The surface this binder covers runs across several strands, the loops beside them and two short helical stretches, and it mixes aromatic side chains with charges of both signs. It belongs to a nitroreductase family deazaflavin-dependent oxidoreductase from an Acidimicrobiia bacterium. All structures and outcomes here are computed, and none has been tested experimentally.

Target sequence: MDPELRDALAIRSVVDLTTFGRITGRPHRIEIWFAFHESTLFMLSGGGTHSDWVKNIIADPAVILHVDDLEVAANARLIRAIDEADLARHLVFEKYNPGYAGDLTEWRMRSVPIAVEPAM

Starting 73-residue minibinder: MSAEEFFDLVDAMDDEGYERLKRVYAEALREFFRANPDRVPPGLTLEDYVERVVELGFSPPYLELLMRALDRA

Backbone model:
């Protein structure tokens, strides 16, 4: 992984993610919480597979990460392995739960975990 | 509504029900951002930002607005 990207991901609270519309191919850019682990970004969807961004990545896993001025090609996937899903939920929770006024317990447990892997 | 009750609702609904929840959420967000315009990022209209938050789905920090709106509905 590019050291500049790794350094940015280590300190940033959020990233933007561009997914591509499943019918139109149009870019859809969202700001999203993530936890960075090794070479992977973990994200959670509270709408599960109903969420528009998740429907988009199911149809087309090629996405763009926006971190500072960097635009990085990546691949998104639903996390299928139970231990990877547990790790994703844990890491996102540990990153954002300190300082959050509400209760993230149900959101962490009920959300669908997604992995985003930058393409080199 | 509690977070547990909310996610029970989400788990039980079909796509049509989910689209209805998105509409309730969008209206709660409009109300909130009209009262808190500084929360809309520079360069975006209120409606642009509402659309982005709705497209993200039911995520913090705005998810709690939806849960409160469902108590009023």
């Amino acid at each position: 992984m590019d050291p500049e990207l790794r350094d940015a991901l280590a300190i940033r609270s959020v990233v933007d993610l561009t997914t591509f519309g499943r019918i139109t191919g149009r870019p859809h850019r969202i700001e999203i919480w993530f936890a960075f682990h090794e070479s992977t970004l973990f994200m959670l969807s509270g709408g599960g597979t109903h969420s528009d961004w998740v429907k988009n990545i199911i149809a087309d896993p090629a996405v763009i990460l926006h971190v500072d001025d960097l635009e990085v090609a990546a691949n998104a996937r639903l996390i299928r392995a139970i231990d990877e899903a547990d790790l994703a939920r844990h890491l996102v929770f540990e990153k954002y739960n300190p300082g959050y006024a509400g209760d993230l317990t149900e959101w962490r447990m009920r959300s669908v975990p997604i992995a985003v892997e930058p393409a080199m | 509504m509690s977070a547990e009750e909310f996610f029970d609702l989400v788990d039980a609904m079909d796509d049509e029900g989910y689209e209805r929840l998105k509409r309730v959420y969008a209206e709660a967000l409009r109300e909130f951002f009209r009262a808190n315009p500084d929360r809309v990022p520079p360069g975006l209209t209120l409606e642009d930002y509402v659309e982005r938050v709705v497209e993200l789905g039911f995520s913090p920090p705005y998810l709690e607005l939806l849960m409160r709106a469902l108590d009023r509905a």

Mutations are always in the binder. Each candidate is compared with the parent sequence, meaning the best design so far, and replaces it only by doing better.

The D8->Y substitution is predicted to reduce affinity for the target. In helix 1, D8 forms a salt bridge with the target's R110, whereas tyrosine only grazes that arginine. The backbone hydrogen bond from binder F7 to R110 also goes, so the negative charge probably helps hold this helix in place.

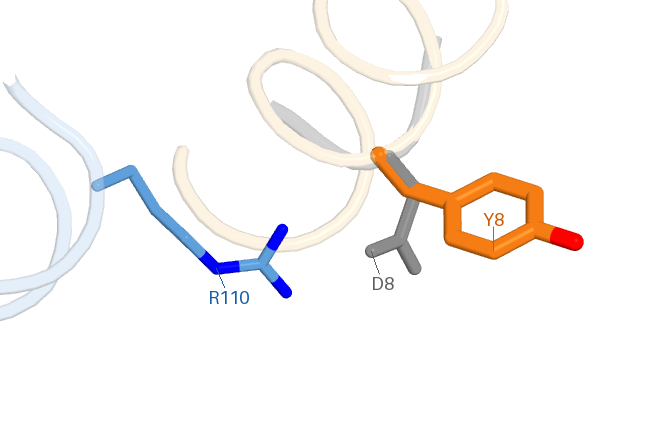
D8->Y beside target R110, with the old side chain in gray, the new one in orange and target residues in blue. The close-ups each come from a single predicted structure, whose polar contacts are dashed; only those that persist from model to model count as bonds in the text.

If I had to sum up the prediction for P60->N in a word, it'd be neutral. The loop proline rests against the target's W33, Y100, L104 and W107, and asparagine keeps only W33. New hydrogen bonds to target H50 and E31 may offset that, along with the bonds lost to H28 and W53. The parent sequence stays.

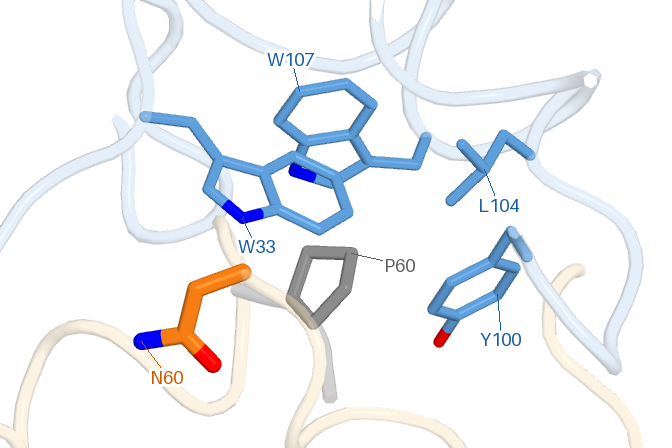
P60->N with target W33, Y100, L104 and W107.

F7->L is expected to weaken binding severely. The helix 1 phenylalanine nestles among the target's G46, E106, W107 and R110, and with leucine the binder cannot be placed reliably. A flat ring likely fills this space better than a branched chain.

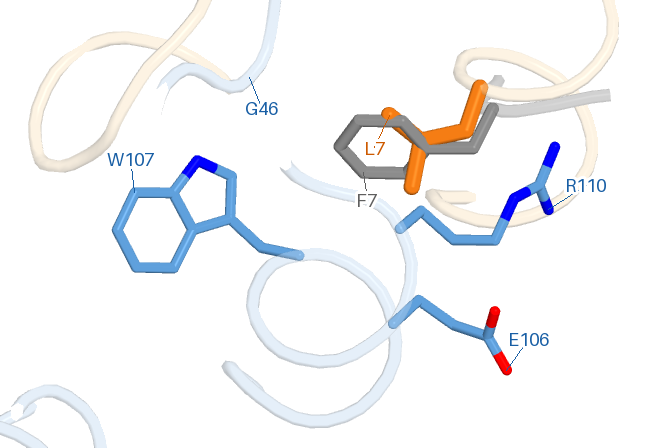
F7->L with target G46, E106, W107 and R110.

There is reason to expect that A3->V makes binding weaker. Both residues touch the target's E106 from helix 1, but binder E4 now sits near that like charge, and binder F58 loses its backbone hydrogen bond to target W107. The extra bulk may nudge the helix.

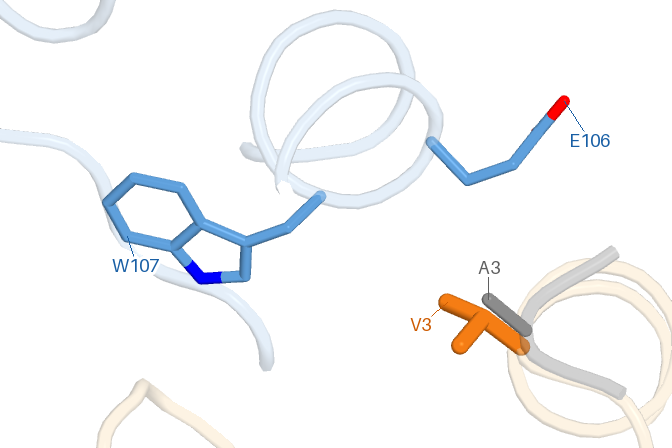
A3->V with target E106 and W107.

After Y18->Q + R52->T + P60->R, predicted affinity is much lower. In the parent sequence, Y18 of helix 2 lies against the target's H50 and S51, hydrogen bonding to the latter. R52 of helix 3 skims target R29 and I30, and P60 occupies its aromatic patch. The candidate has no trustworthy placement, and I can't assign blame to any one mutation.

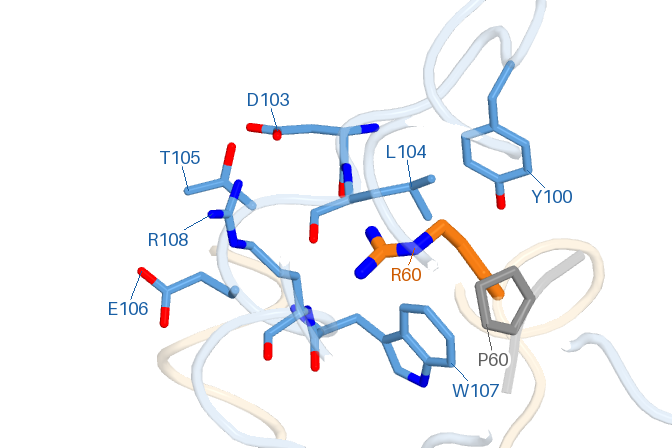
P60->R laid onto the parent's pose, with target Y100 and D103 through R108.

If the binder undergoes F58->N, its complex is predicted to form more readily. This loop phenylalanine offers just a backbone hydrogen bond to the target's W107. Asparagine settles against target I32 and W53 and hydrogen bonds to W53, suggesting that a compact polar group suits the spot. This becomes the parent sequence.

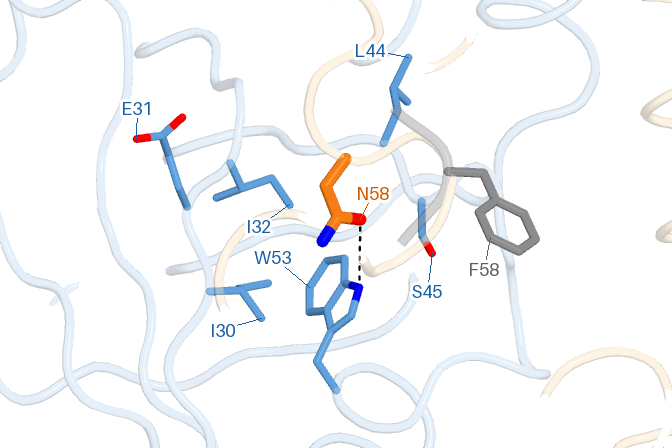
F58->N with the old binder laid onto the new pose, near target I30, E31, I32, L44, S45 and W53.

The Y18->E + E55->T + N58->V substitutions reduce predicted affinity. Binder E18 gains a salt bridge to the target's K55, but binder D15 loses its own, so the partner is merely swapped. In the loop, T55 touches target I30 and gives up the hydrogen bond to H28, while V58 cannot replace asparagine's bond to W53. Any of these could contribute.

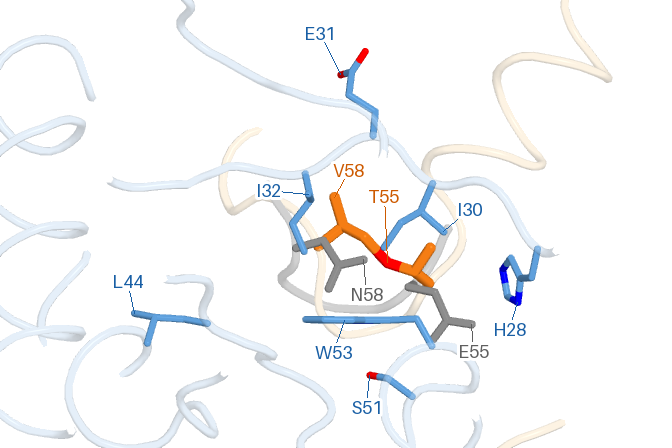
E55->T + N58->V with target H28, I30, E31, I32, L44, S51 and W53.

In a word, the forecast for S59->P is better. Serine touches the target's W33, while proline has no consistent partner, so the benefit is presumably indirect. Proline restricts the backbone and may favor a useful loop shape: binder R52 and E55 gain hydrogen bonds to the backbones of target R29 and D52. The proline is carried forward.

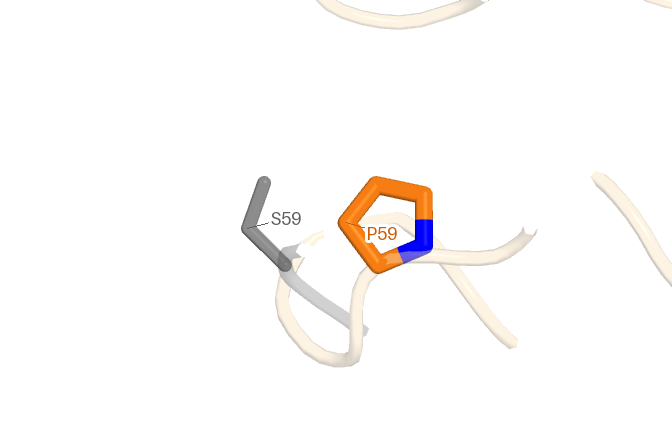
S59->P with the old binder laid onto the new pose and no target residue near enough to draw.

N58->F is expected to weaken binding greatly. In the current parent sequence, N58 hydrogen bonds to the backbone of the target's G46, and its own backbone bonds to W107. Phenylalanine only leans on target G47, and neighboring hydrogen bonds disappear. This reversal supports the idea that position 58 needs a small polar side chain.

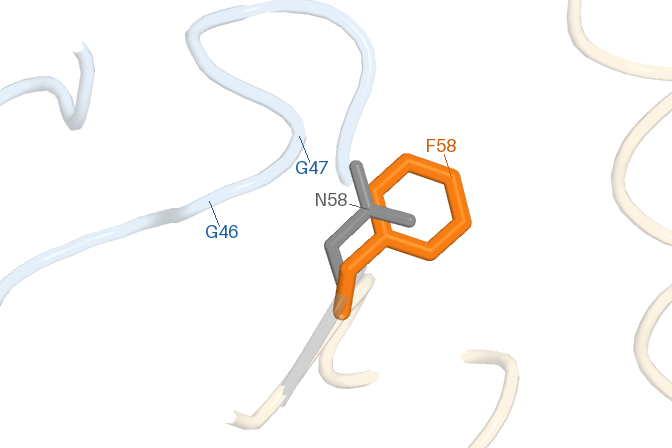
N58->F with target G46 and G47.

There is reason to expect that D14->G + E55->K + E64->I makes binding far weaker. The binder's loop residue D14 and helix 4 residue E64 only brush target H50 and G102, respectively, while E55 hydrogen bonds to H28 and D52. No dependable complex emerges. Reversing the charge at 55 is a suspect, but this candidate doesn't isolate it.

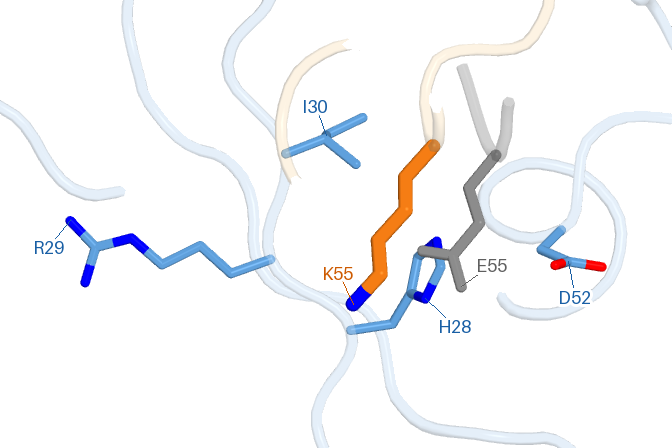
E55->K with target H28, R29, I30 and D52.

After V10->L, the computed affinity is lower. Valine in helix 1 is at the fringe of the target's H50, and leucine adds only a glancing contact with G46. Binder R52 loses its hydrogen bond to target R29, but the local contacts don't explain the drop.

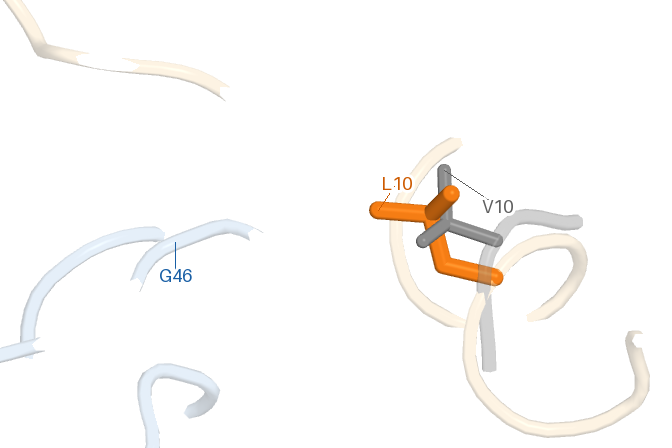
V10->L beside target G46.

If the binder undergoes F7->V, its complex is predicted to form much less readily. Valine still reaches the target's R110 but loses E106, W107 and the backbone hydrogen bond to R110. As with leucine, a smaller aliphatic group seems unable to stand in for the ring.

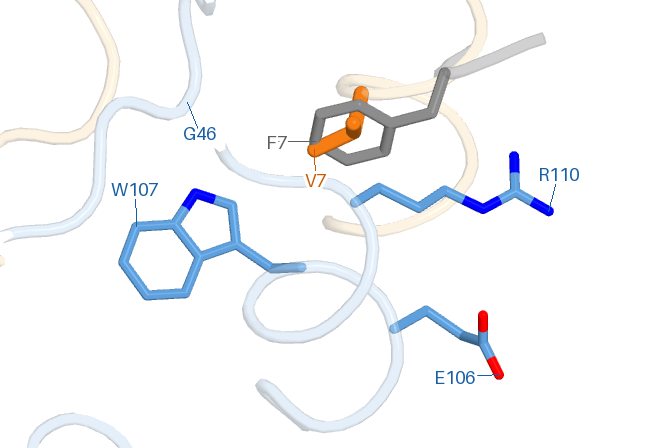
F7->V with target G46, E106, W107 and R110.

The K22->E substitution sharply reduces predicted affinity. The helix 2 lysine forms a salt bridge with the target's D52, and glutamate puts a like charge there instead. Trading attraction for repulsion is the likely cause.

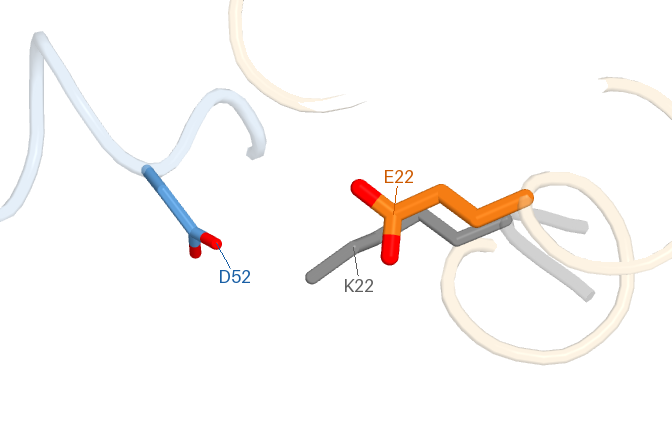
K22->E beside target D52.

My short summary of the prediction for D15->S is much worse. From helix 2, aspartate hydrogen bonds to the target's H50 and pairs with its K55. Uncharged serine hardly reaches K55, the binder shifts, and hydrogen bonds to target H28, R29 and D52 vanish. D15 appears to position more than its own neighborhood.

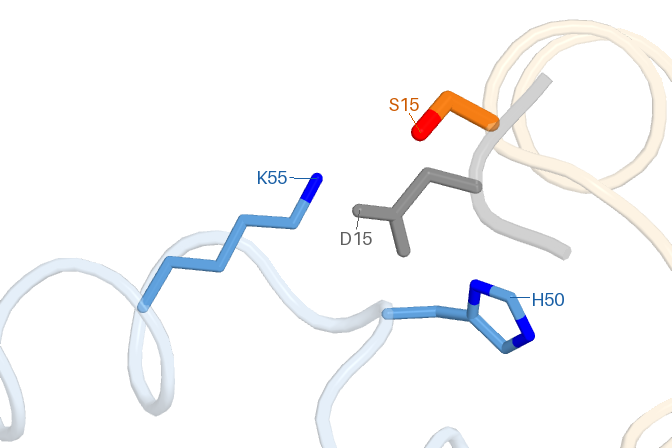
D15->S with target H50 and K55.

E19->Q + E55->D + P60->G is expected to improve binding. In helix 2, Q19 replaces a repulsion with a hydrogen bond to the target's D52. The shorter D55 keeps the bond to target H28 and hydrogen bonds to the backbones of D52 and W53, though it remains near D52's charge. G60 sheds proline's side-chain contacts but retains the backbone bond to target Y100. The binder also shifts, and the credit can't be divided. All three mutations enter the parent sequence.

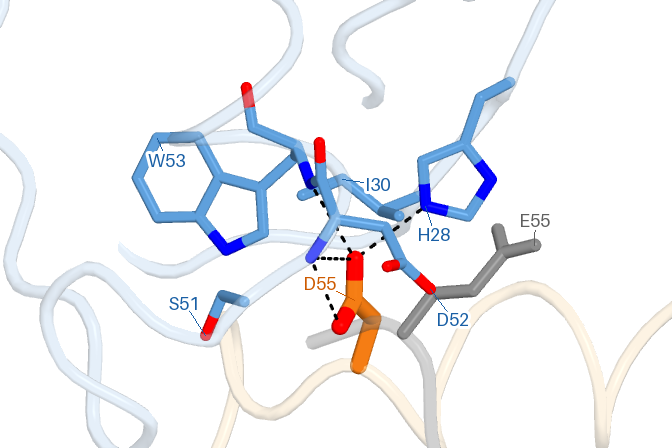
E55->D with target H28, I30, S51, D52 and W53.

There is reason to expect that G57->N makes binding weaker. The loop glycine forms a backbone-to-backbone hydrogen bond with the target's W33. Asparagine instead meets target I30, E31 and I32, while binder D55 and N58 lose bonds to W53 and E31, respectively. Fitting a side chain here probably rearranges the loop.

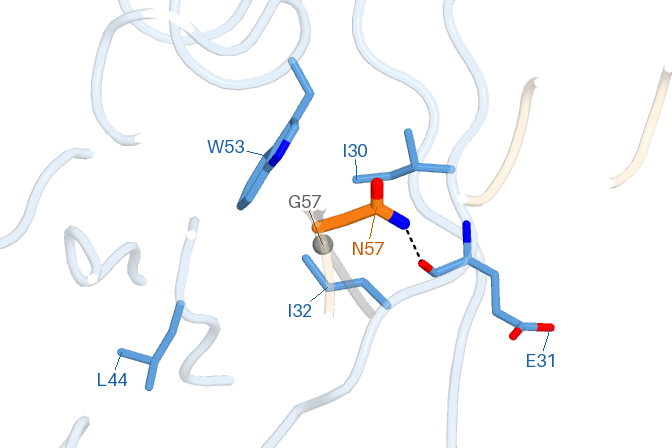
G57->N with target I30, E31, I32, L44 and W53.

After E4->Y + F7->L + E64->D, predicted affinity is far lower. Y4 touches the target's E106 as glutamate does, and D64 gives up only faint contacts with Y100 and G102. L7 loses target G46 and W107. Given how F7->L fares alone, it is the likeliest culprit.

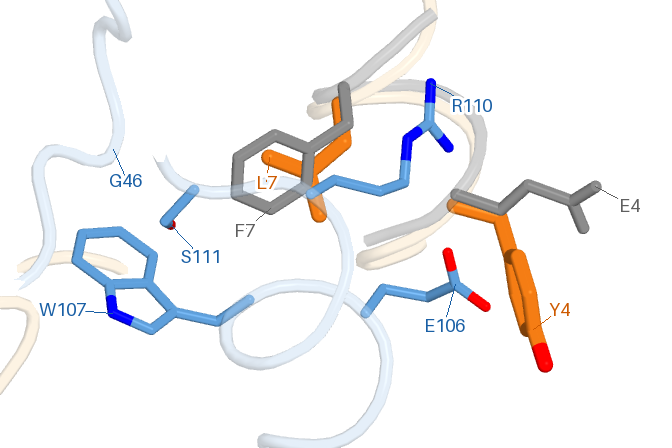
F7->L + E4->Y with target G46, E106, W107, R110 and S111.

If the binder undergoes D14->Y + P59->Y + G60->I, its complex is expected to form far less readily. Binder D14 is peripheral, but P59 now rests on the target's W33 and W107, and G60 bonds to Y100. The candidate finds no convincing position. Crowding in the loop is plausible, though the mutations' effects can't be separated.

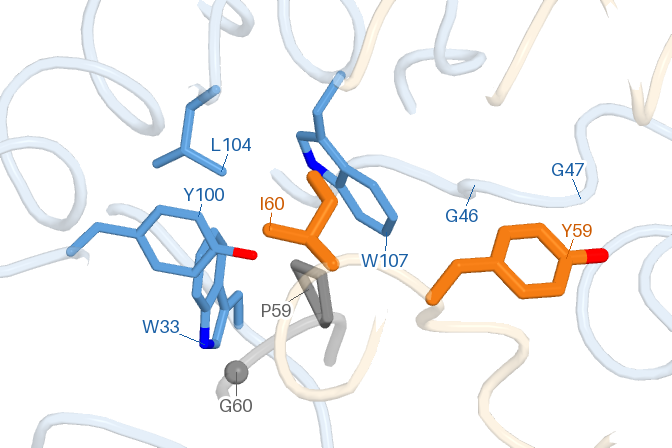
P59->Y + G60->I laid onto the parent's pose, with target W33, G46, G47, Y100, L104 and W107.

The L56->S substitution is predicted to be about neutral for affinity. The loop leucine touches the target's G46 and bonds to it backbone to backbone. Serine turns to target I30, E31 and W53, while binder G57 takes over the G46 bond. The exchange seems roughly even, and leucine stays.

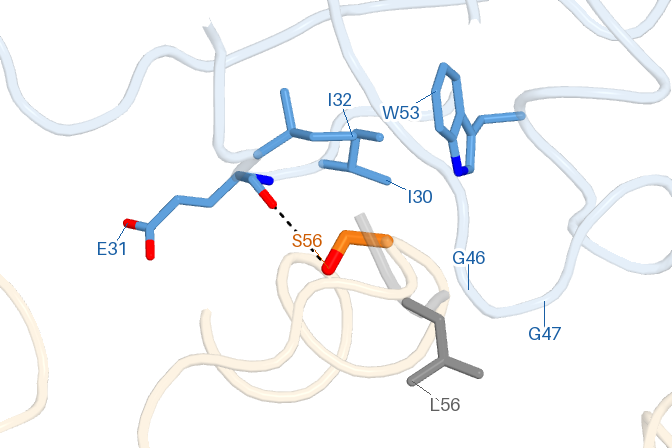
L56->S with target I30, E31, I32, G46, G47 and W53.

The best design therefore carries E19->Q + E55->D + F58->N + S59->P + P60->G. It is predicted to bind far better than the starting design, with a confidently modelled interface.

Final sequence: MSAEEFFDLVDAMDDEGYQRLKRVYAEALREFFRANPDRVPPGLTLEDYVERVVDLGNPGPYLELLMRALDRA

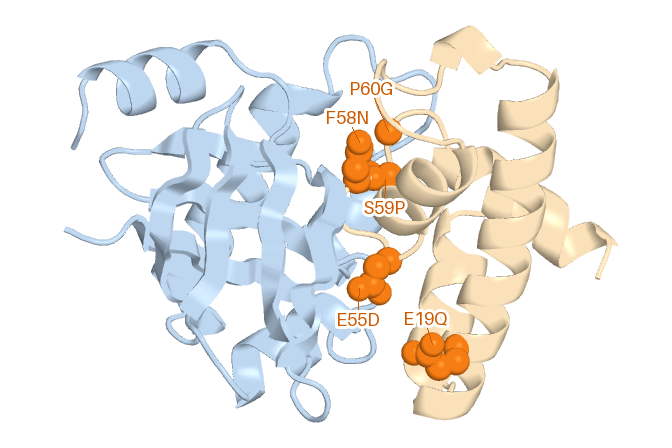
The final complex, with the target in pale blue, the binder in pale orange and side chains that differ from the start as orange spheres.

For this target, the predictions favor a phenylalanine at binder position 7, against target W107 and R110, with an acid at 8 to pair with R110. In helix 2 they favor an acid at 15 for target H50 and K55, and a lysine at 22 for target D52. Neutral Q19 suits that aspartate too, although its support comes only from a combined mutation.

The binder's loop from 55 to 60 seems to work largely through shape and hydrogen bonds. The predictions favor glycine at 57, proline at 59 and asparagine at 58, which ends up bonded to target E31 and W33. D55 and G60 share Q19's caveat. Position 56 tolerates serine, and 60 tolerates asparagine in the starting design. They argue against smaller aliphatics at 7, extra bulk at 3, 10 or 57, phenylalanine at 58, and losing or reversing the charges at 8, 15 and 22.